# Editing a minibinder against an archaeal exonuclease

The target is an exonuclease, or possibly one domain of it, from a Candidatus Lokiarchaeota archaeon. The site spans a helical surface and an adjacent strand, which a 64-residue minibinder faces with its own strands.

Target: MKSNLYVLLHSVSSVRIVIEFTRIALGFDVKNLIISKAEGSAAMTGVPTAQRAAYKKGANNLFYFKDLTDVIELINPDSMFFIVPSKYTKDIFDAKKVKNILDKNSKVLLAFNGHKSSFPKREMDLGEPISLDLPSYIGPLGSLAIILNDLVVKH

Starting binder: MKKLKVEIKKDKKYIIVDDKEYKAISASEHEGYIYLTLVNKKDKELIMAELDKGYSIEDVKKLI

All structures and binding outcomes here come from computation, not measurement. Each trial is compared with the best design so far, called the working design. Edited residues belong to the binder, and the residues they contact belong to the target.

## Trial 1: p.Glu29Lys, p.Tyr35Arg, p.Ile47Thr

Tyr35, on strand 4, lies against target Gln51, Arg52 and Tyr55 and hydrogen-bonds to Arg52. Glu29 grazes Met44 and Pro48; Ile47 grazes Phe63. Are these edits beneficial, detrimental or neutral?

Result: Strongly detrimental in the prediction, with no reliable placement. Trading a ring for a positive charge beside target Arg52 may cause repulsion.

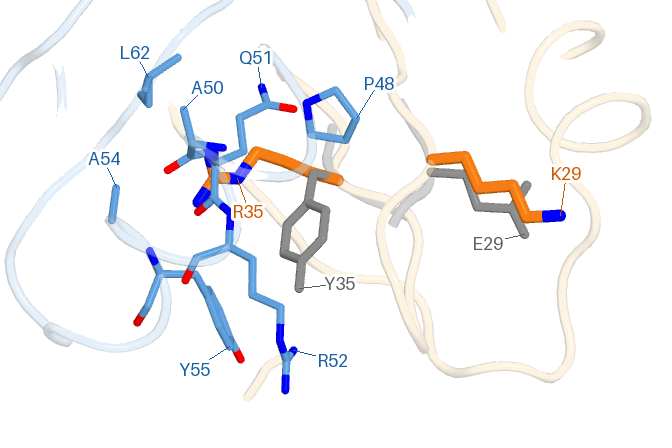
p.Tyr35Arg and p.Glu29Lys, overlaid on the earlier pose near target Arg52 and Tyr55, with old side chains gray, new ones orange and target residues blue. Here and below, any dashes link polar atoms that lie close in one sampled model; only those that persist from model to model count as bonds in the text.

## Trial 2: p.Tyr35Asp, p.Thr37Trp, p.Met48Thr

Besides Tyr35, this changes Thr37, which touches Phe63 and hydrogen-bonds to Tyr64's backbone, and strand 5's Met48, nestled among Gln51, Ala54, Tyr55, Asn61 and Leu62. Does binding survive intact?

Result: No, predicted binding weakens sharply, leaving no dependable pose. The shorter side chains probably leave gaps, while tryptophan may crowd the target strand.

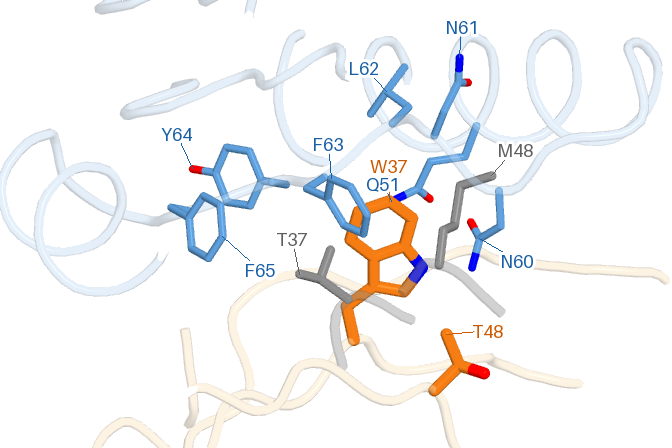
p.Thr37Trp and p.Met48Thr near target Leu62, Phe63 and Tyr64.

## Trial 3: p.Ser28Glu, p.Glu29Pro, p.Glu50Asp

On strand 3, Ser28 touches Pro48, which Glu29 brushes. Glu50 forms a salt bridge with Arg52 and touches Tyr55. Would the edits help or hurt?

Result: Hurt badly, the model says, and placement becomes uncertain. Proline lacks a backbone NH and may disrupt the strand, though the other edits could contribute.

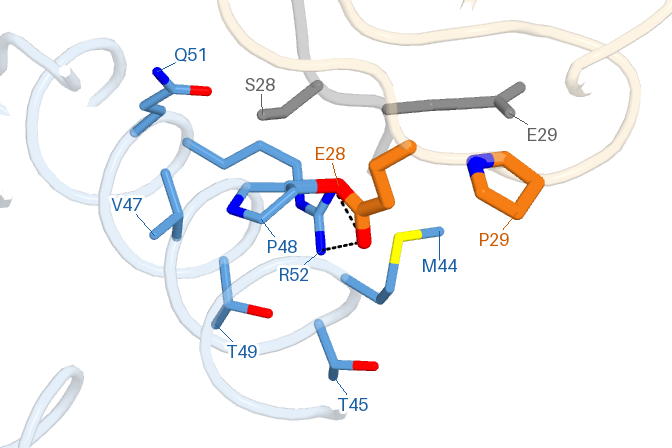
p.Ser28Glu and p.Glu29Pro near target Met44, Pro48 and Gln51.

## Trial 4: p.His30Val, p.Met48Lys

His30 meets Pro48, Thr49 and Arg52, hydrogen-bonding to Thr49. Met48 sits between the target's helix and strand. Tighter, looser or the same?

Result: Far looser by prediction, without a credible pose. Lysine has methionine's reach, but burying its charge is probably costly. Valine also cannot supply histidine's hydrogen bond.

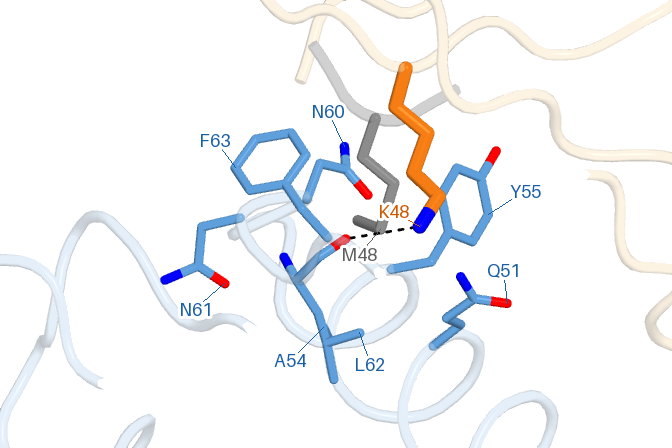
p.Met48Lys near target Gln51, Tyr55 and Leu62.

## Trial 5: p.Glu29Asp, p.Tyr35Phe

Glu29, at the fringe near Met44 and Pro48, shortens. Tyr35 loses the hydroxyl group available for bonding to Arg52. Which label fits: beneficial, detrimental or neutral?

Result: About neutral, as computed. Phe35 keeps the packing on Gln51, Arg52 and Tyr55 without the hydrogen bond, suggesting that the ring matters more. Asp29 still skims Pro48.

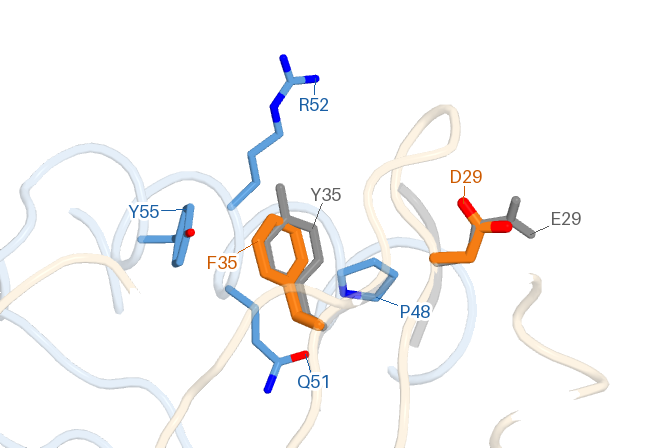
p.Tyr35Phe and p.Glu29Asp near target Pro48, Arg52 and Tyr55.

## Trial 6: p.Ile16Ser, p.Ala49Val

Neither Ile16 on strand 2 nor Ala49 on strand 5 touches the target consistently. Does binding come through intact?

Result: Yes, and predicted binding improves; both edits enter the working design. Ser16 stays out of contact and Val49 only brushes Asn60, but binder Met48 gains hydrogen bonds to Asn60, including backbone-to-backbone pairing. Valine favors strands and may steady this edge, although neither edit is tested alone.

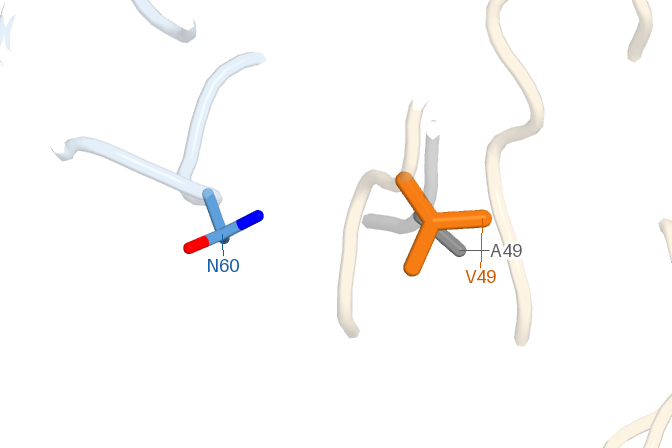
p.Ala49Val beside target Asn60.

## Trial 7: p.Leu46Asp, p.Met48Ile

Leu46, on strand 5, rests on Phe63, Phe65 and Leu74. Met48 now contacts Gln51, Asn60, Leu62 and Phe63. Help or hurt?

Result: The edits hurt predicted binding severely, and no trustworthy pose emerges. Aspartate likely suits that oily patch poorly, and branched isoleucine may not fit methionine's space.

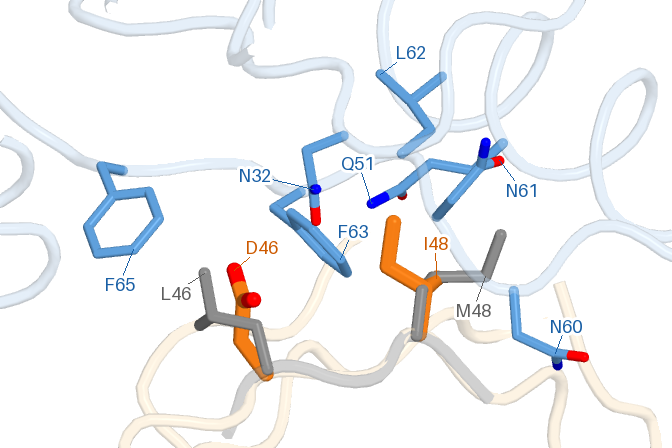
p.Met48Ile and p.Leu46Asp, overlaid on the earlier pose near target Leu62, Phe63 and Phe65.

## Trial 8: p.Leu4Ser, p.Ile47Arg

Leu4, in a loop, grazes Asn60, while Ile47 leans on it. What is the verdict: tighter, looser or the same?

Result: Much the same in the model, so the working design stands. Ser4 loses contact and Arg47 just reaches Phe63. Binder Met48 loses its hydrogen bonds to Asn60, so those bonds may not fully explain trial 6.

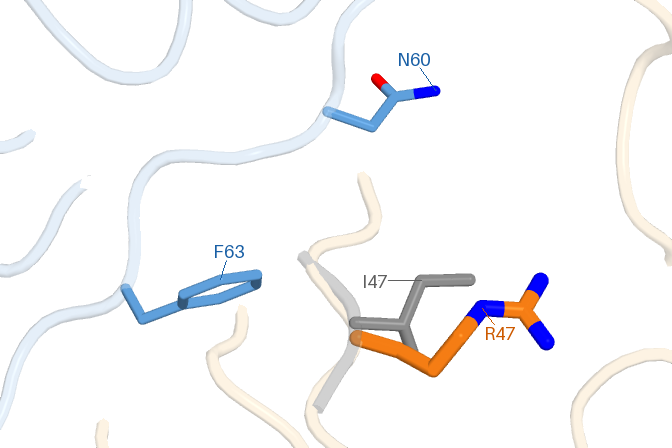
p.Ile47Arg near target Asn60 and Phe63.

## Trial 9: p.Ser16Glu, p.Ser28Thr, p.His30Glu

Ser16 has no lasting target contact; Ser28 and His30 both touch Pro48. Beneficial, detrimental or neutral?

Result: Detrimental, by prediction. Glu16 stays clear, while Thr28 gains a hydrogen bond to Gln51 and Glu30 bonds to Thr49. These contacts do not explain the decline.

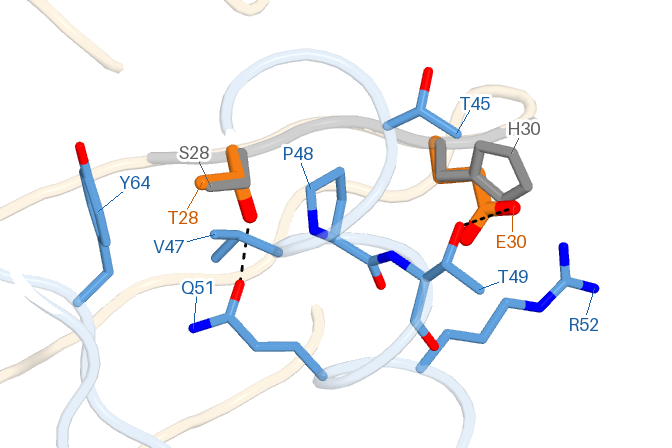
p.His30Glu and p.Ser28Thr near target Pro48, Thr49 and Gln51.

## Trial 10: p.Tyr35Phe, p.Met48Val

Tyr35 covers Pro48, Gln51, Arg52 and Tyr55. Met48 reaches Gln51, Leu62 and Phe63 and bonds to Asn60. Does binding survive these edits?

Result: No, modelled binding falls steeply. Phe35 loses only Pro48, whereas Val48 keeps only Phe63. Since trial 5 tolerates phenylalanine, valine's short reach is the likelier cause.

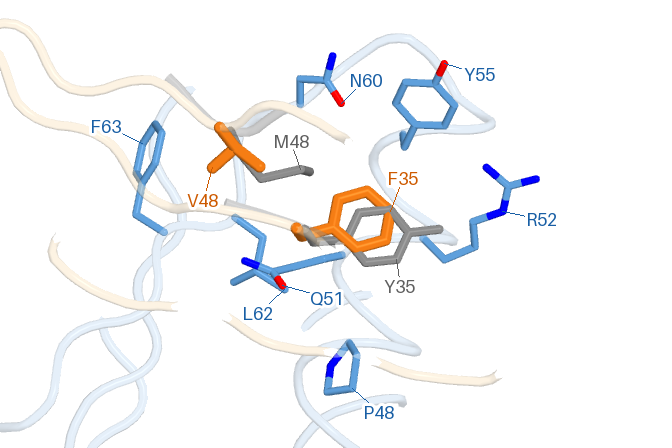
p.Met48Val and p.Tyr35Phe near target Gln51, Tyr55 and Phe63.

## Trial 11: p.Ser26Ala, p.Glu50Ser

Ser26, on strand 3, touches Tyr64 and hydrogen-bonds to its backbone. Glu50 lies against Tyr55. Would these smaller residues help or hurt?

Result: Hurt, according to the prediction. Both positions keep their packing partners, but Ala26 has no hydroxyl for the hydrogen bond. Losing a negative charge near target Arg52 may also matter.

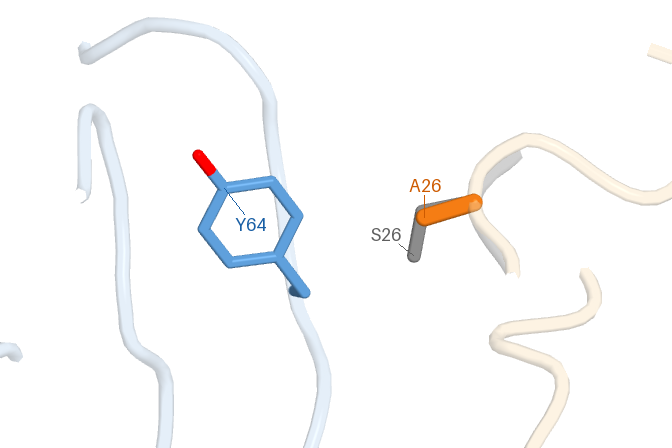
p.Ser26Ala beside target Tyr64.

## Trial 12: p.Ile25Trp, p.Glu29Trp, p.Tyr35Trp

Ile25 rests on Phe65, Glu29 skims Met44 and Pro48, and Tyr35 lies along the target helix. Is binding tighter, looser or unchanged?

Result: Predicted binding is much looser, with no settled pose. The bulky rings may keep the surfaces from meeting closely.

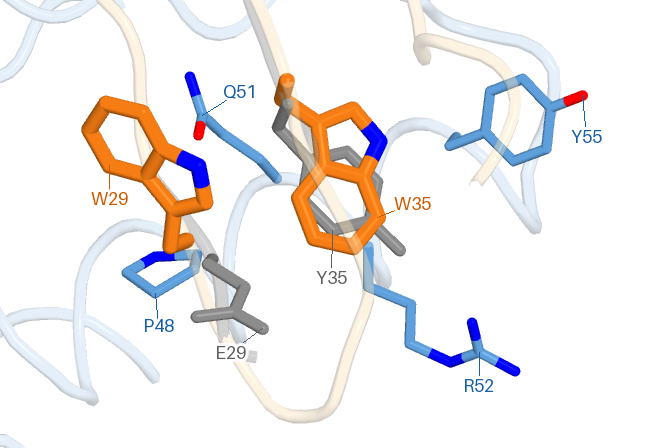
p.Tyr35Trp and p.Glu29Trp near target Pro48, Arg52 and Tyr55.

## Trial 13: p.Thr37Ala, p.Met48Leu, p.Val49Ala

Thr37 touches Phe63 and bonds to Tyr64's backbone, Met48 spans Gln51 to Phe63, and Val49 brushes Asn60. Choose a label: beneficial, detrimental or neutral.

Result: Heavily detrimental, as computed, with no convincing placement. Ala37 lacks the bonding hydroxyl, leucine branches where methionine is slender, and Ala49 undoes an adopted edit. Any could contribute.

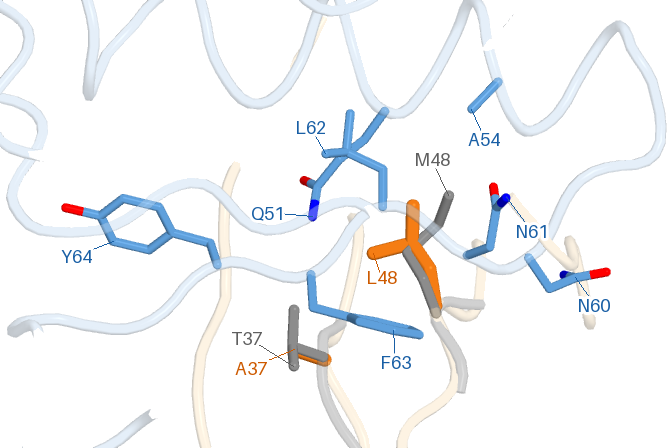
p.Met48Leu and p.Thr37Ala, overlaid on the earlier pose near target Leu62, Phe63 and Tyr64.

## Trial 14: p.Ser28Thr, p.His30Ser, p.Lys44Asn

Ser28 and His30 contact Pro48, and strand 5's Lys44 grazes Leu74. Does binding stay intact?

Result: Yes, and it is predicted to improve; all three edits join the working design. Thr28 and Ser30 keep Pro48, Thr28 hydrogen-bonds to Gln51, and Asn44 settles against Leu74. Thr28 makes the same bond in trial 9, so the gain may depend on its companions.

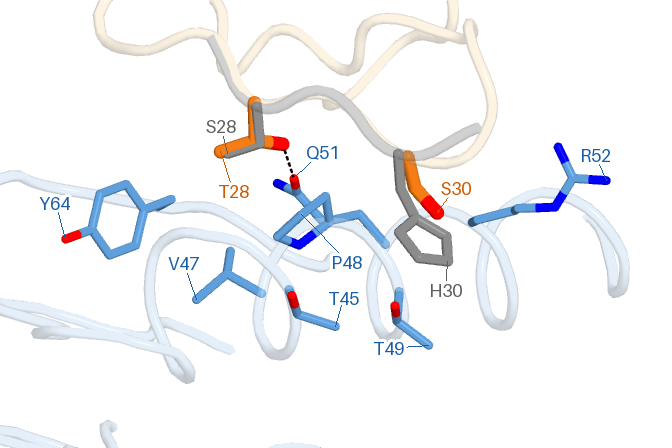
p.Ser28Thr and p.His30Ser near target Pro48, Thr49 and Gln51.

## Trial 15: p.Val39Ala, p.Gly54Ser, p.Lys61Glu

Val39, on strand 4, touches Leu74. Gly54 in a loop and Lys61 in the helix have no regular target partners. Do the edits help or hurt?

Result: They hurt in the model. Ala39 still meets Leu74 but probably covers less of it. The other positions remain out of contact, while binder Ile47 and Met48 lose some hold on Asn60.

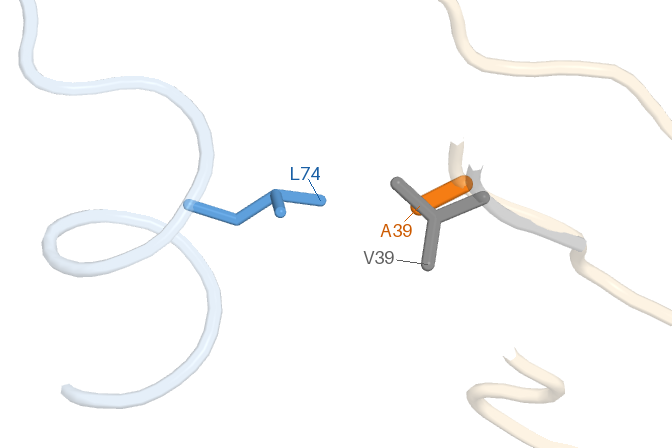
p.Val39Ala beside target Leu74.

## Trial 16: p.Lys9Ile, p.Val39Ala

Lys9, on strand 1, makes no persistent target contact; Val39 rests on Leu74. Tighter, looser or the same?

Result: Looser, by prediction. Ile9 stays clear, Ala39 retains Leu74, and binder Ile47 again leaves Asn60. A similar decline with different companions points toward alanine being too small here.

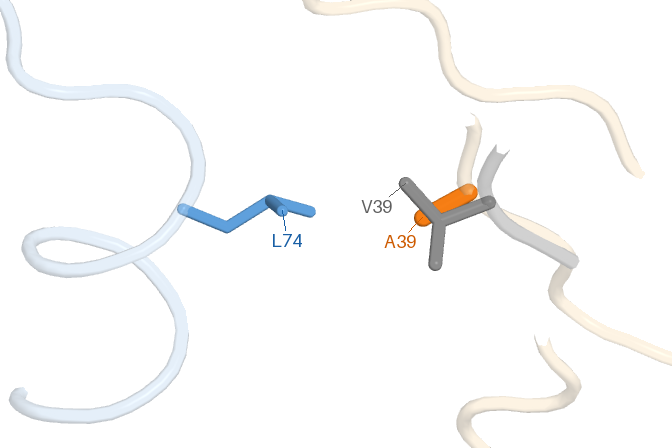
p.Val39Ala next to target Leu74.

## Trial 17: p.Ser30Gln, p.Glu31Asp, p.Glu50Leu

Ser30 touches Pro48, the loop residue Glu31 forms a salt bridge with Arg52, and Glu50 touches Tyr55. Are the edits beneficial, detrimental or neutral?

Result: Detrimental to computed binding. Gln30 adds a hydrogen bond to Thr49 and Leu50 keeps Tyr55, but Asp31 loses the salt bridge. Aspartate seems too short despite having the same charge.

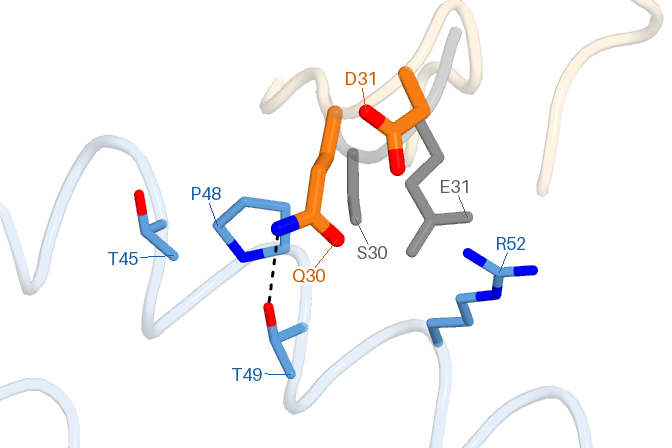
p.Ser30Gln and p.Glu31Asp near target Pro48, Thr49 and Arg52.

## Trial 18: p.Tyr35Phe, p.Leu46Asn, p.Glu50Asp

Tyr35 contacts Gln51, Arg52 and Tyr55; Leu46 covers Phe63, Phe65 and Leu74; Glu50 meets Tyr55. Does binding survive intact?

Result: No, predicted binding weakens greatly. Phe35 keeps its partners and Asp50 adds a hydrogen bond to Tyr55, but Asn46 retains only Phe63. As in trial 7, a polar residue on this hydrophobic patch is the likely problem.

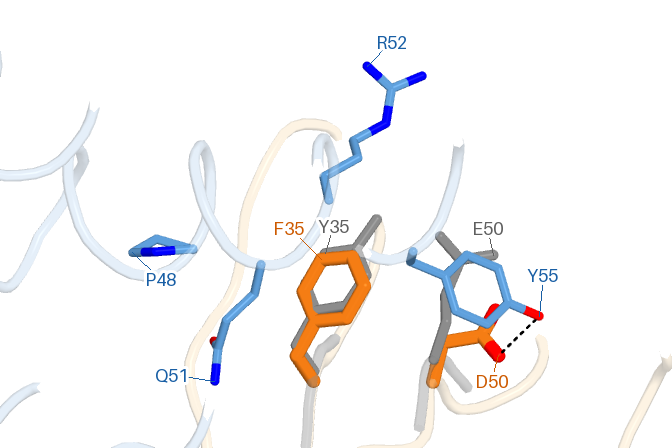
p.Tyr35Phe and p.Glu50Asp near target Gln51, Arg52 and Tyr55.

## The final design

The best design comes from trial 14 and carries p.Ile16Ser, p.Ser28Thr, p.His30Ser, p.Lys44Asn and p.Ala49Val. It is predicted to bind far better than the start, with a confidently modelled interface.

Final binder: MKKLKVEIKKDKKYISVDDKEYKAISATESEGYIYLTLVNKKDNELIMVELDKGYSIEDVKKLI

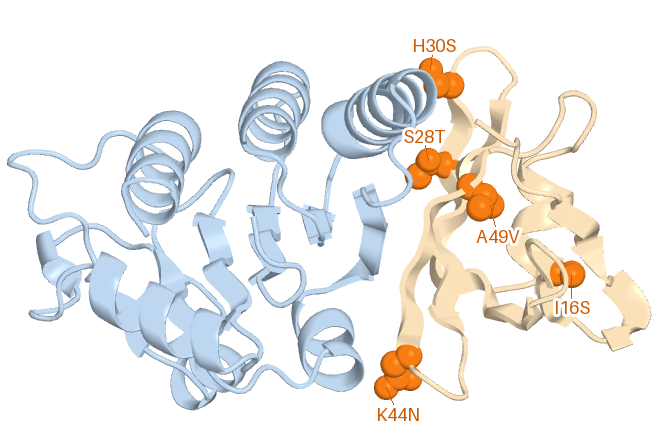
The final complex, with the target pale blue, the binder pale orange and side chains that differ from the start as orange spheres.

## What this target wants

The predictions favor hydrophobic cover for target Phe63, Phe65 and Leu74, supplied by binder Leu46, Ile25 and Val39. Between the target's helix and strand they favor slender, flexible Met48: every replacement fares far worse, though always alongside other edits. Position 35 appears to need a tyrosine-sized ring against target Gln51, Arg52 and Tyr55.

Among polar contacts, the predictions favor hydroxyls at binder 26 and 37 for target Tyr64's backbone, a full-length glutamate at 31 for target Arg52, and keeping Glu50 beside target Tyr55. Small Thr28 and Ser30 with Asn44 are favored as a group, as is Val49 with Ser16.

The predictions argue against polar residues at binder 46, charge or branching at 48, alanine at 39, proline within strand 3 and several tryptophans at once. Extra hydrogen bonds do not reliably improve predicted binding, especially when hydrophobic packing or a salt bridge is lost with them.